Researcher: What surface does the binder cover on this target, an HTH TetR-type domain-containing protein from Chloroflexota?

Target sequence: MTEPATDEGVRAAVLRAATRLIGERGVDGMTMRQVAEASGVSTGTVNYHFRNKRGLVLAAIDGAGISPSVSDTSSALGRIEALLSTFVLEDEERRAWWRFWVEATAQATRDPDLRARQQARMEAQRREVEELVGLGIRAGELRPDLDPALLAEPLLALAHGLVLLQVTSPEAVTVRRAADALAGSLRELAAR

Starting minibinder: DEDLSADVRLARLLFRRMIKVVRDAGGDEESVRDAAFVFIFFFSSYSSSSSPRLVSLLLRELS

Co-folded model of the target and the binder:
């Protein structure tokens, strides 16, 4: 009856519903009952997968992120491009995730456990960018005068800043302007 | 001017990119300052390189 894929599917649906509701109502405005109703399951089912609201928020930070589309043959520069493209809010799935992220980030100012989880996620992302930049330099795709560790931080600051502006000022910082800024940044870093 | 390390130069490059986005969108000086603080917030959140000196240097770019 309860196949592993079925349990994983329910868990994923609950996470998607929670992500959407948090983006719409904030962390404080979401309840486990609302998540149950939105995902079409009982409150008991939600509690079975996630102990409480905090556990659900933490799991959403870890799990339901946007994944870049890359192939095994993608270059390091291509993989960086794909990673940065997830910071361009061009579809509803990306918009829902980043709205959730803005609300979770705001809550983290008041919640040490959420803050620690957010910091861990951001640090893992920094390490991934550092690795990709290093590979790009070695492959001759990026300028050899770049330091991967020193570049990862401001590049991700730009990407996250553009997300926040796309969410809060969409009429000014459009999807197109954000995409152009990220693409322009990569062109500044590419090998000549 | 002061000797700038590679990390300062890269941070300035990408900071200017963010400011340019807001200016190209027709942002006023308040919007530019807001964007500057947004960049600095996330740069500082990565916890490894931001210093009061670097933050002050970036904010001076707005003047």
């Amino acid at each position: 009856m309860t196949e592993p894929a079925t349990d994983e599917g329910v868990r994923a649906a609950v996470l998607r519903a929670a992500t959407r509701l948090i983006g719409e109502r904030g962390v404080d405005g979401m309840t486990m009952r609302q998540v149950a109703e939105a995902s079409g399951v009982s409150t008991g089912t939600v509690n079975y997968h996630f102990r409480n609201k905090r556990g659900l928020v933490l799991a959403a930070i870890d799990g339901a992120g946007i994944s870049p589309s890359v192939s095994d043959t993608s270059s390091a520069l291509g993989r960086i491009e794909a990673l940065l493209s997830t910071f361009v809010l061009e579809d509803e799935e990306r918009r829902a995730w980043w709205r959730f992220w803005v609300e979770a980030t705001a809550q983290a100012t008041r919640d040490p456990d959420l803050r620690a989880r957010q910091q861990a996620r951001m640090e893992a992302q920094r390490r991934e960018v550092e690795e990709l930049v290093g590979l790009g330099i070695r492959a001759g795709e990026l300028r050899p005068d770049l330091d991967p560790a020193l570049l990862a931080e401001p590049l991700l600051a730009l990407a996250h800043g553009l997300v926040l502006l796309q969410v809060t000022s969409p009429e000014a910082v459009t999807v197109r302007r954000a995409a152009d800024a990220l693409a322009g940044s990569l062109r500044e870093l590419a090998a000549r | 001017d002061e000797d700038l390390s590679a990390d300062v130069r890269l941070a300035r490059l990408l900071f200017r990119r963010m400011i340019k986005v807001v200016r190209d969108a027709g942002g006023d000086e308040e919007s530019v300052r807001d964007a500057a603080f947004v960049f600095i917030f996330f740069f500082s959140s990565y916890s490894s390189s931001s210093s009061p000196r670097l933050v002050s240097l970036l904010l001076r770019e707005l003047s």

Modeller: A largely helical, hydrophobic patch running from the target's Leu150 to Leu165, with charged residues such as Glu153, Arg177 and Glu188 around it. Two binder helices and a loop lie across it. Every residue we mention above 100 is the target's; the rest are the binder's. The structures and effects on binding are a prediction model's informed guesses, not measurements.

Researcher: Does the Met18Leu + Arg60Glu variant hold the target more tightly?

Modeller: Seemingly not; its predicted grip loosens. In the first helix, Leu18 keeps methionine's contacts with Leu158 and Gly161 but trades Leu165 for Leu162. Phe42 also slips off Trp101 and Gly161. Position 60 makes no lasting contact either way, and neither mutation can be blamed alone.

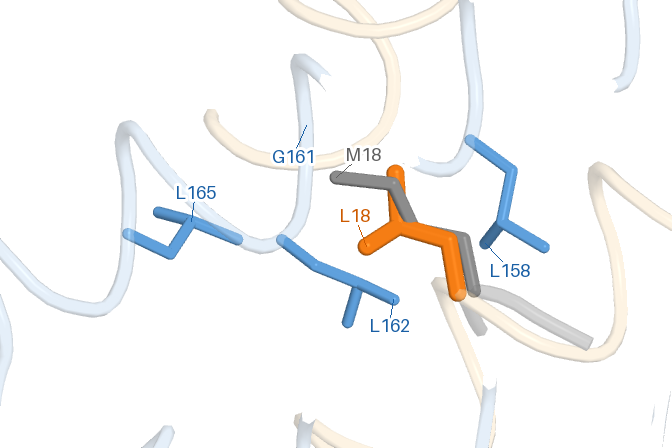
Met18Leu near Leu158, Gly161, Leu162 and Leu165, with the old side chain gray, the new one orange and target residues blue. Dashes in these pictures mark polar contacts in a single prediction; the text goes by what most predictions agree on, which may be fewer bonds.

Researcher: What would Leu10Glu + Phe43Trp do to target engagement?

Modeller: Predicted engagement is much weaker, with no reliable placement of the binder. Leu10 normally rests on Leu151, and the second helix's Phe43 on Glu153 and Pro154. A charge against leucine may be costly, or tryptophan too bulky.

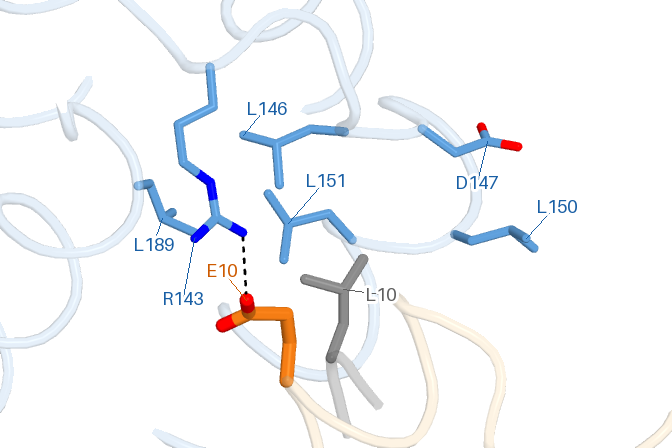
Leu10Glu near Leu146, Leu150, Leu151 and Leu189.

Researcher: How does Val38Ile + Phe43Tyr look for binding?

Modeller: Promising: predicted binding improves, and this becomes the parent. Ile38, in the second helix, still meets Gly161 and Leu164, and Tyr43 still meets Glu153 and Pro154. With the partners unchanged, I can only infer that an extra methyl fills space or a hydroxyl suits the polar edge.

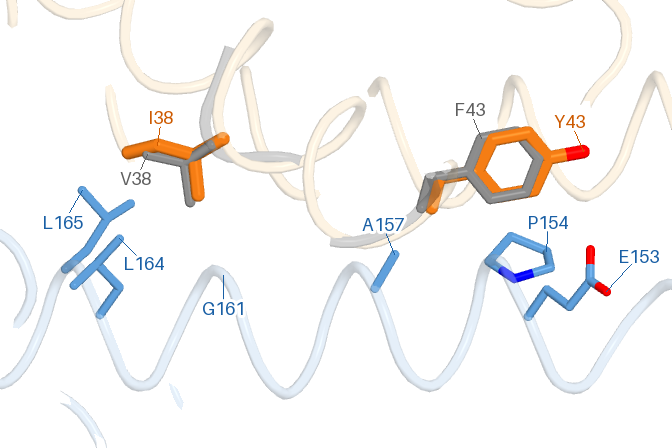
Phe43Tyr and Val38Ile near Glu153, Pro154, Gly161 and Leu164.

Researcher: Would Leu14Arg + Ser47Arg make the binder better?

Modeller: Probably not; it looks far worse, and the model cannot settle on a complex. Leu14 nestles against Pro154, Leu155 and Leu158, a greasy site likely to resist a charge. The loop's Ser47 only grazes Glu153, though its replacement may contribute too.

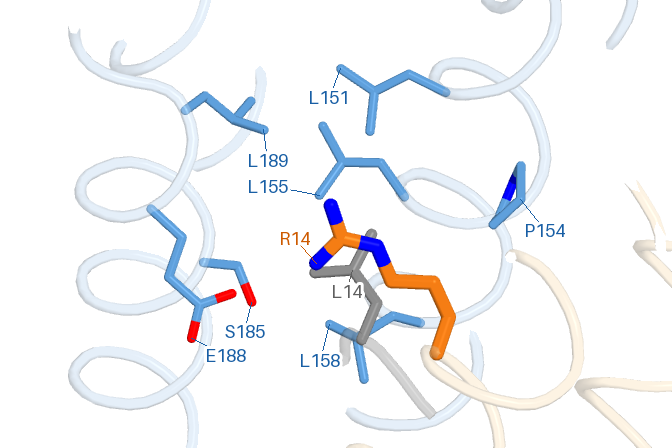
Leu14Arg near Pro154, Leu155 and Leu158.

Researcher: Does Ala11Arg + Arg17Tyr tighten the hold?

Modeller: Seemingly not; the predicted grip loosens sharply, leaving no dependable arrangement. Ala11 sits against Pro154, where arginine may not fit. Arg17 hydrogen-bonds to the Gly184 backbone and forms a salt bridge with Glu188, which tyrosine cannot reproduce.

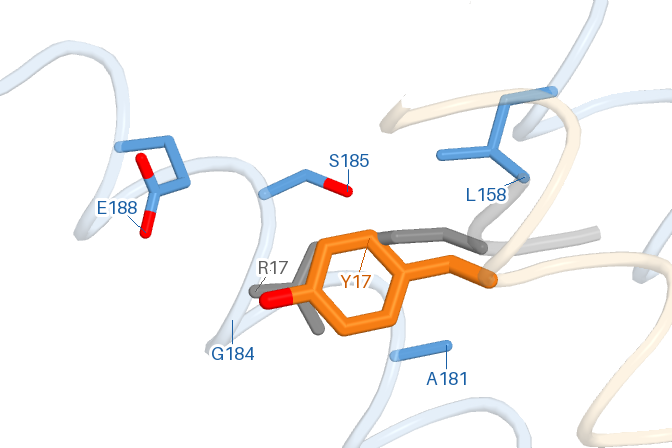
Arg17Tyr near Gly184, Ser185 and Glu188.

Researcher: What do you expect from Leu13Ile + Arg17Leu?

Modeller: Probably much weaker engagement, again without a trustworthy docking. Leu13 leans on Glu188, and isoleucine branches closer to the backbone. Leucine at 17 offers neither charge nor side-chain hydrogen bonds. Both Arg17 replacements suggest that its polar contacts matter, though neither comes alone.

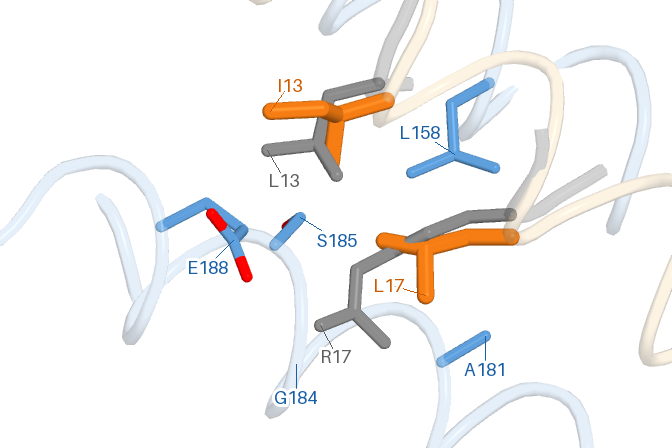
Arg17Leu and Leu13Ile near Gly184, Ser185 and Glu188.

Researcher: How does Leu13Ser + Ala25Lys look?

Modeller: Very poor; predicted binding deteriorates badly, and the binder's position becomes uncertain. Serine shortens the side chain lying against Glu188. Ala25, late in the first helix, tucks against Ala172 and Arg177, where lysine could bring crowding and charge repulsion.

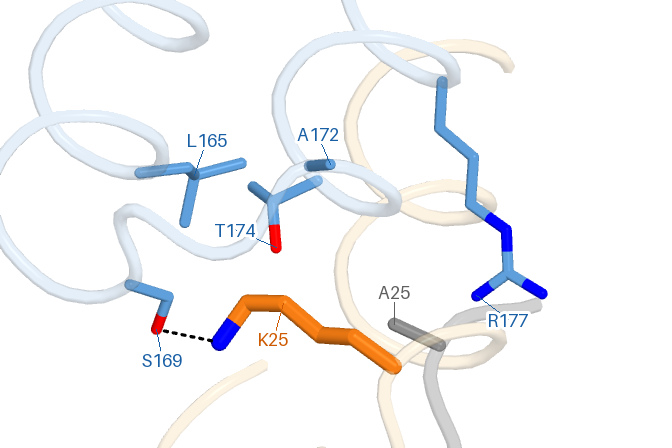
Ala25Lys near Ala172, Thr174 and Arg177.

Researcher: Would Ala25Gly + Phe39Tyr be an improvement?

Modeller: Probably not; it is predicted to be far worse. Without its methyl, position 25 merely brushes Ala172 and Arg177, and glycine may weaken the helix. Tyr39 keeps phenylalanine's contacts with Pro154, Ala157 and Leu158, but its hydroxyl may sit badly in that nonpolar site.

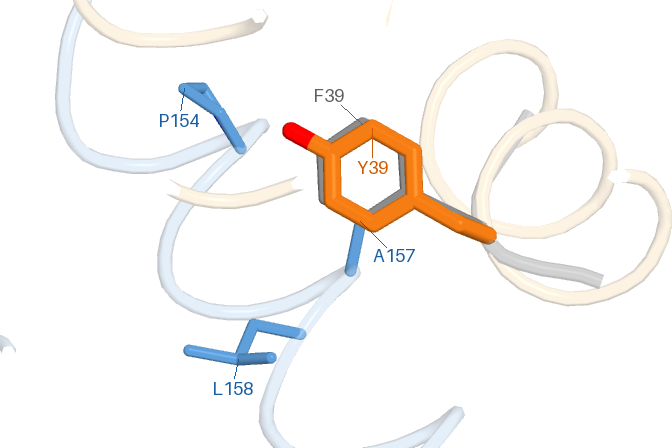
Phe39Tyr near Pro154, Ala157 and Leu158.

Researcher: Does Ala6Pro + Ala36Gly hold on more tightly?

Modeller: Seemingly yes; the predicted grip strengthens, and both mutations join the parent. Near the start of the first helix, where proline is often tolerated, Pro6 settles against Asp145, which alanine only skims. Position 36 stays out of contact, and Tyr46 loses its hydrogen bond to His160. Proline's packing may help, but it isn't tested separately.

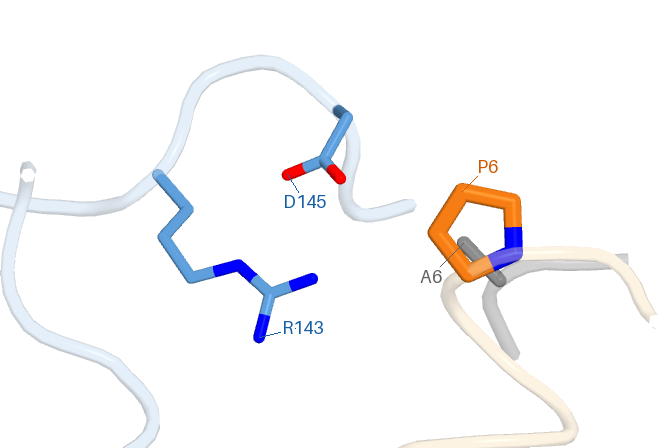
Ala6Pro near Arg143 and Asp145.

Researcher: Predict the consequence of Ala25Ser + Tyr46Asp.

Modeller: Probably weaker engagement. Ser25 gains hydrogen bonds to Arg177 and the Ala172 backbone. In the loop, Asp46 forms a salt bridge with Arg126, but sits near the like-charged Glu153 and abandons tyrosine's packing on Met122 and Leu156. The new polar bonds apparently don't repay those costs.

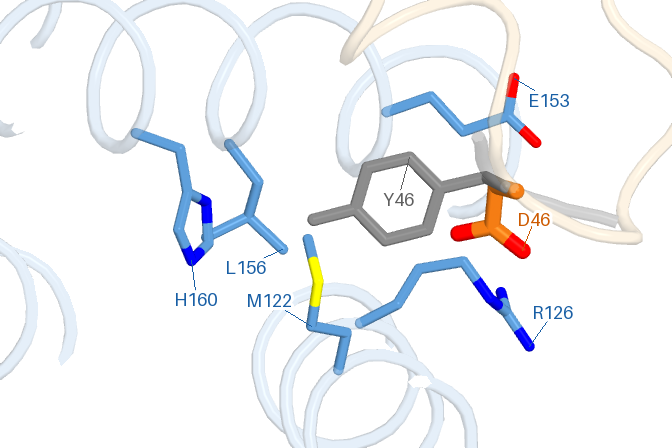
Tyr46Asp near Met122, Arg126, Glu153 and Leu156.

Researcher: How does Met18Leu + Ser44Leu look for binding?

Modeller: Unremarkable, with predicted binding about the same, so the parent stays. Leu18 keeps Leu158, Gly161 and Leu162 but loses Leu165. Neither side chain at 44 engages the target, and Ser48 takes over Ser49's hydrogen bond to Glu153.

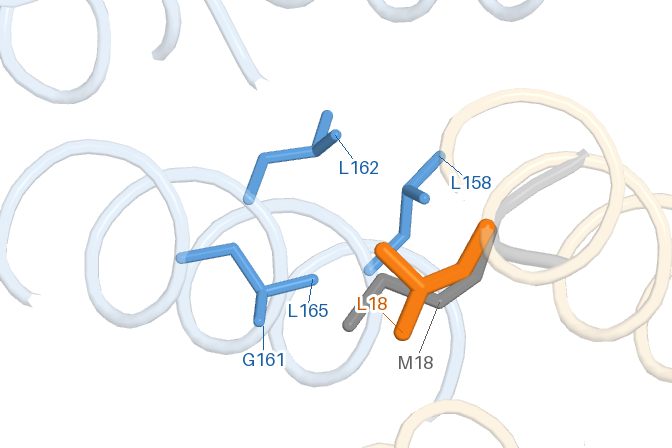
Met18Leu near Leu158, Gly161, Leu162 and Leu165.

Researcher: Would Ile38Val + Tyr43His make it better?

Modeller: Probably not; the prediction is far worse. Ile38 reaches Leu164 and Leu165 in this parent, whereas valine reaches only Leu164. His43 still touches Glu153 and Pro154, but with a smaller, more polar ring. Elsewhere, Leu10 leaves Leu146 and Asp7 nears the like-charged Asp147, so the cost may be spread out.

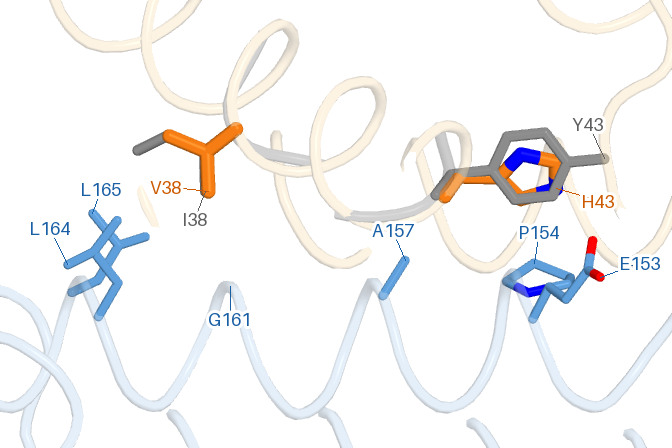
Tyr43His and Ile38Val near Glu153, Pro154, Leu164 and Leu165.

Researcher: Does Val21Phe + Val22Arg grip more firmly?

Modeller: Seemingly not; the modelled grip loosens. Val21 fits against Leu162 and Val173. Phenylalanine gives up Val173 and spreads to Leu165, Thr174, Arg177 and Ala178, while Ala25 loses Ala172 and Arg177, as though the ring props the helix away. Position 22 hardly reaches Leu165 either way.

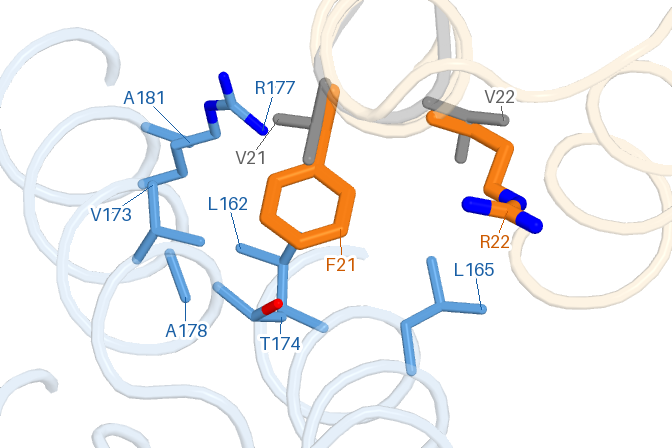
Val21Phe and Val22Arg near Leu162, Leu165, Val173 and Arg177.

Researcher: What would Met18Leu + Val55Ile do to engagement?

Modeller: Probably little, so neither is kept. Leu18 retains all of methionine's partners here, and position 55, in the third helix, stays clear of the target. The Arg17 salt bridge to Glu188 and the Ser49 hydrogen bond to Glu153 disappear without evident cost, so neither seems indispensable.

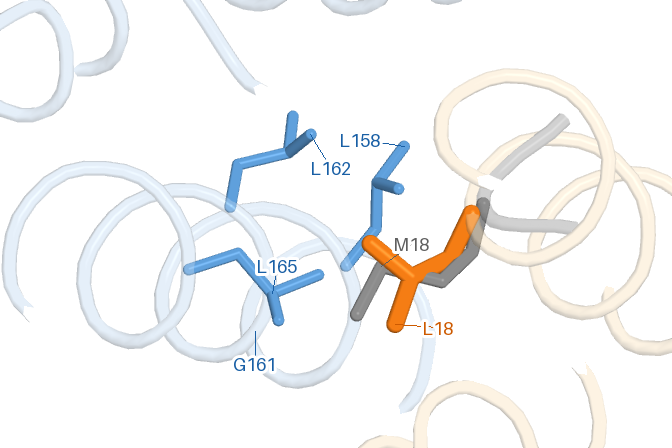
Met18Leu near Leu158, Gly161, Leu162 and Leu165.

Researcher: How does Arg17Lys + Tyr43Glu look?

Modeller: Poor; predicted binding deteriorates. Lysine keeps the charge and still lies against Gly184 and Ser185, but loses arginine's contact with Ala181, hydrogen bond to Ser185 and salt bridge to Glu188. Glu43 still reaches Pro154 but puts a negative charge beside Glu153. Either could hurt.

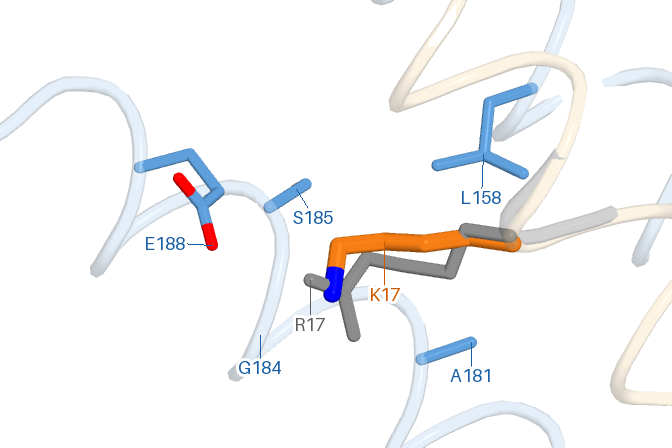
Arg17Lys near Ala181, Gly184, Ser185 and Glu188.

Researcher: Would Asp7Lys + Ser50His improve the binder?

Modeller: Probably not; predicted binding looks unchanged. Asp7 touches Leu146, Asp147 and Leu150 and hydrogen-bonds to the Asp147 backbone; lysine keeps only Leu150. His50 loses serine's faint contact with Glu153. Pro6 leaves Asp145, but Leu14 and Arg17 gain Leu158, which may compensate.

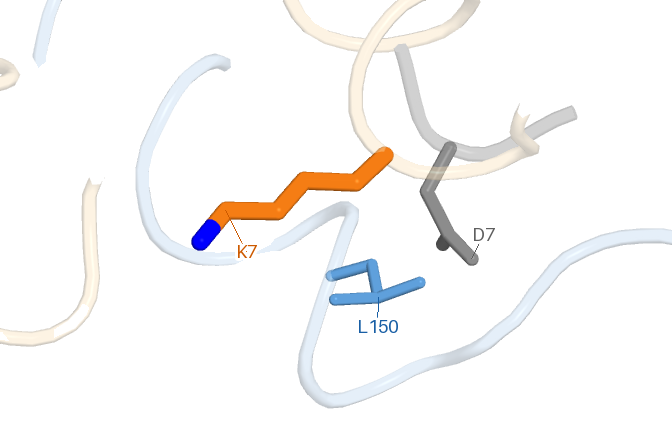
Asp7Lys near Leu150, with the old binder laid onto the new pose.

Researcher: Does Tyr43Arg + Tyr46Phe hold the target more tightly?

Modeller: Seemingly not; the predicted grip is far looser. Arg43 gains a salt bridge with Glu153 but loses Pro154, and Ser49's hydrogen bond to Glu153 goes too. Phe46 keeps tyrosine's partners and adds His160. I suspect the missing ring at 43, though the lost hydroxyl at 46 could also matter.

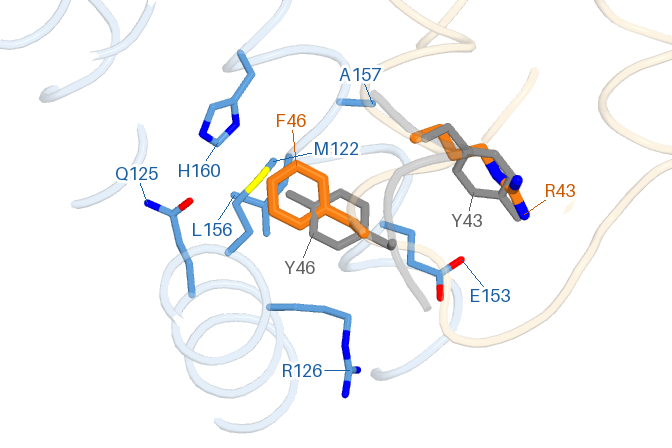
Tyr46Phe and Tyr43Arg near Met122, Arg126, Glu153 and His160.

Researcher: Which design comes out best overall?

Modeller: The one carrying Ala6Pro + Ala36Gly + Val38Ile + Tyr at 43 from Phe43Tyr. It is predicted to bind far better than the start, with a confidently modelled interface.

Final sequence: DEDLSPDVRLARLLFRRMIKVVRDAGGDEESVRDAGFIFIFFYSSYSSSSSPRLVSLLLRELS

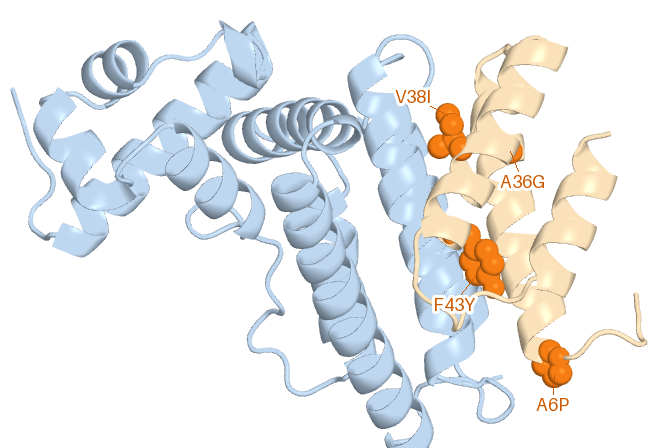
The whole final complex, with the target pale blue, the binder pale orange and side chains that differ from the start as orange spheres.

Researcher: So what does this target want from a binder?

Modeller: The predictions favor a hydrophobic center: Leu10 and Leu14 along the Leu151 to Leu155 stretch, methionine or possibly leucine at 18 against Leu158, and Ile38 on Leu164 and Leu165. Phe39 covers Pro154 to Leu158, and Phe42 reaches Trp101 and His160. They also favor tyrosines at 43, over Glu153 and Pro154, and 46, against Met122 and Leu156.

Around that center, they favor Arg17 facing Ser185 and Glu188, Leu13 beside it, Pro6 by Asp145, and compact side chains at Ala11, Val21 and Ala25. Since the mutations come in pairs, each preference is an inference. Together they argue against charges on the hydrophobic patch, acids beside Glu153, bulk or glycine at the tight spots, and giving up an aromatic ring for a salt bridge.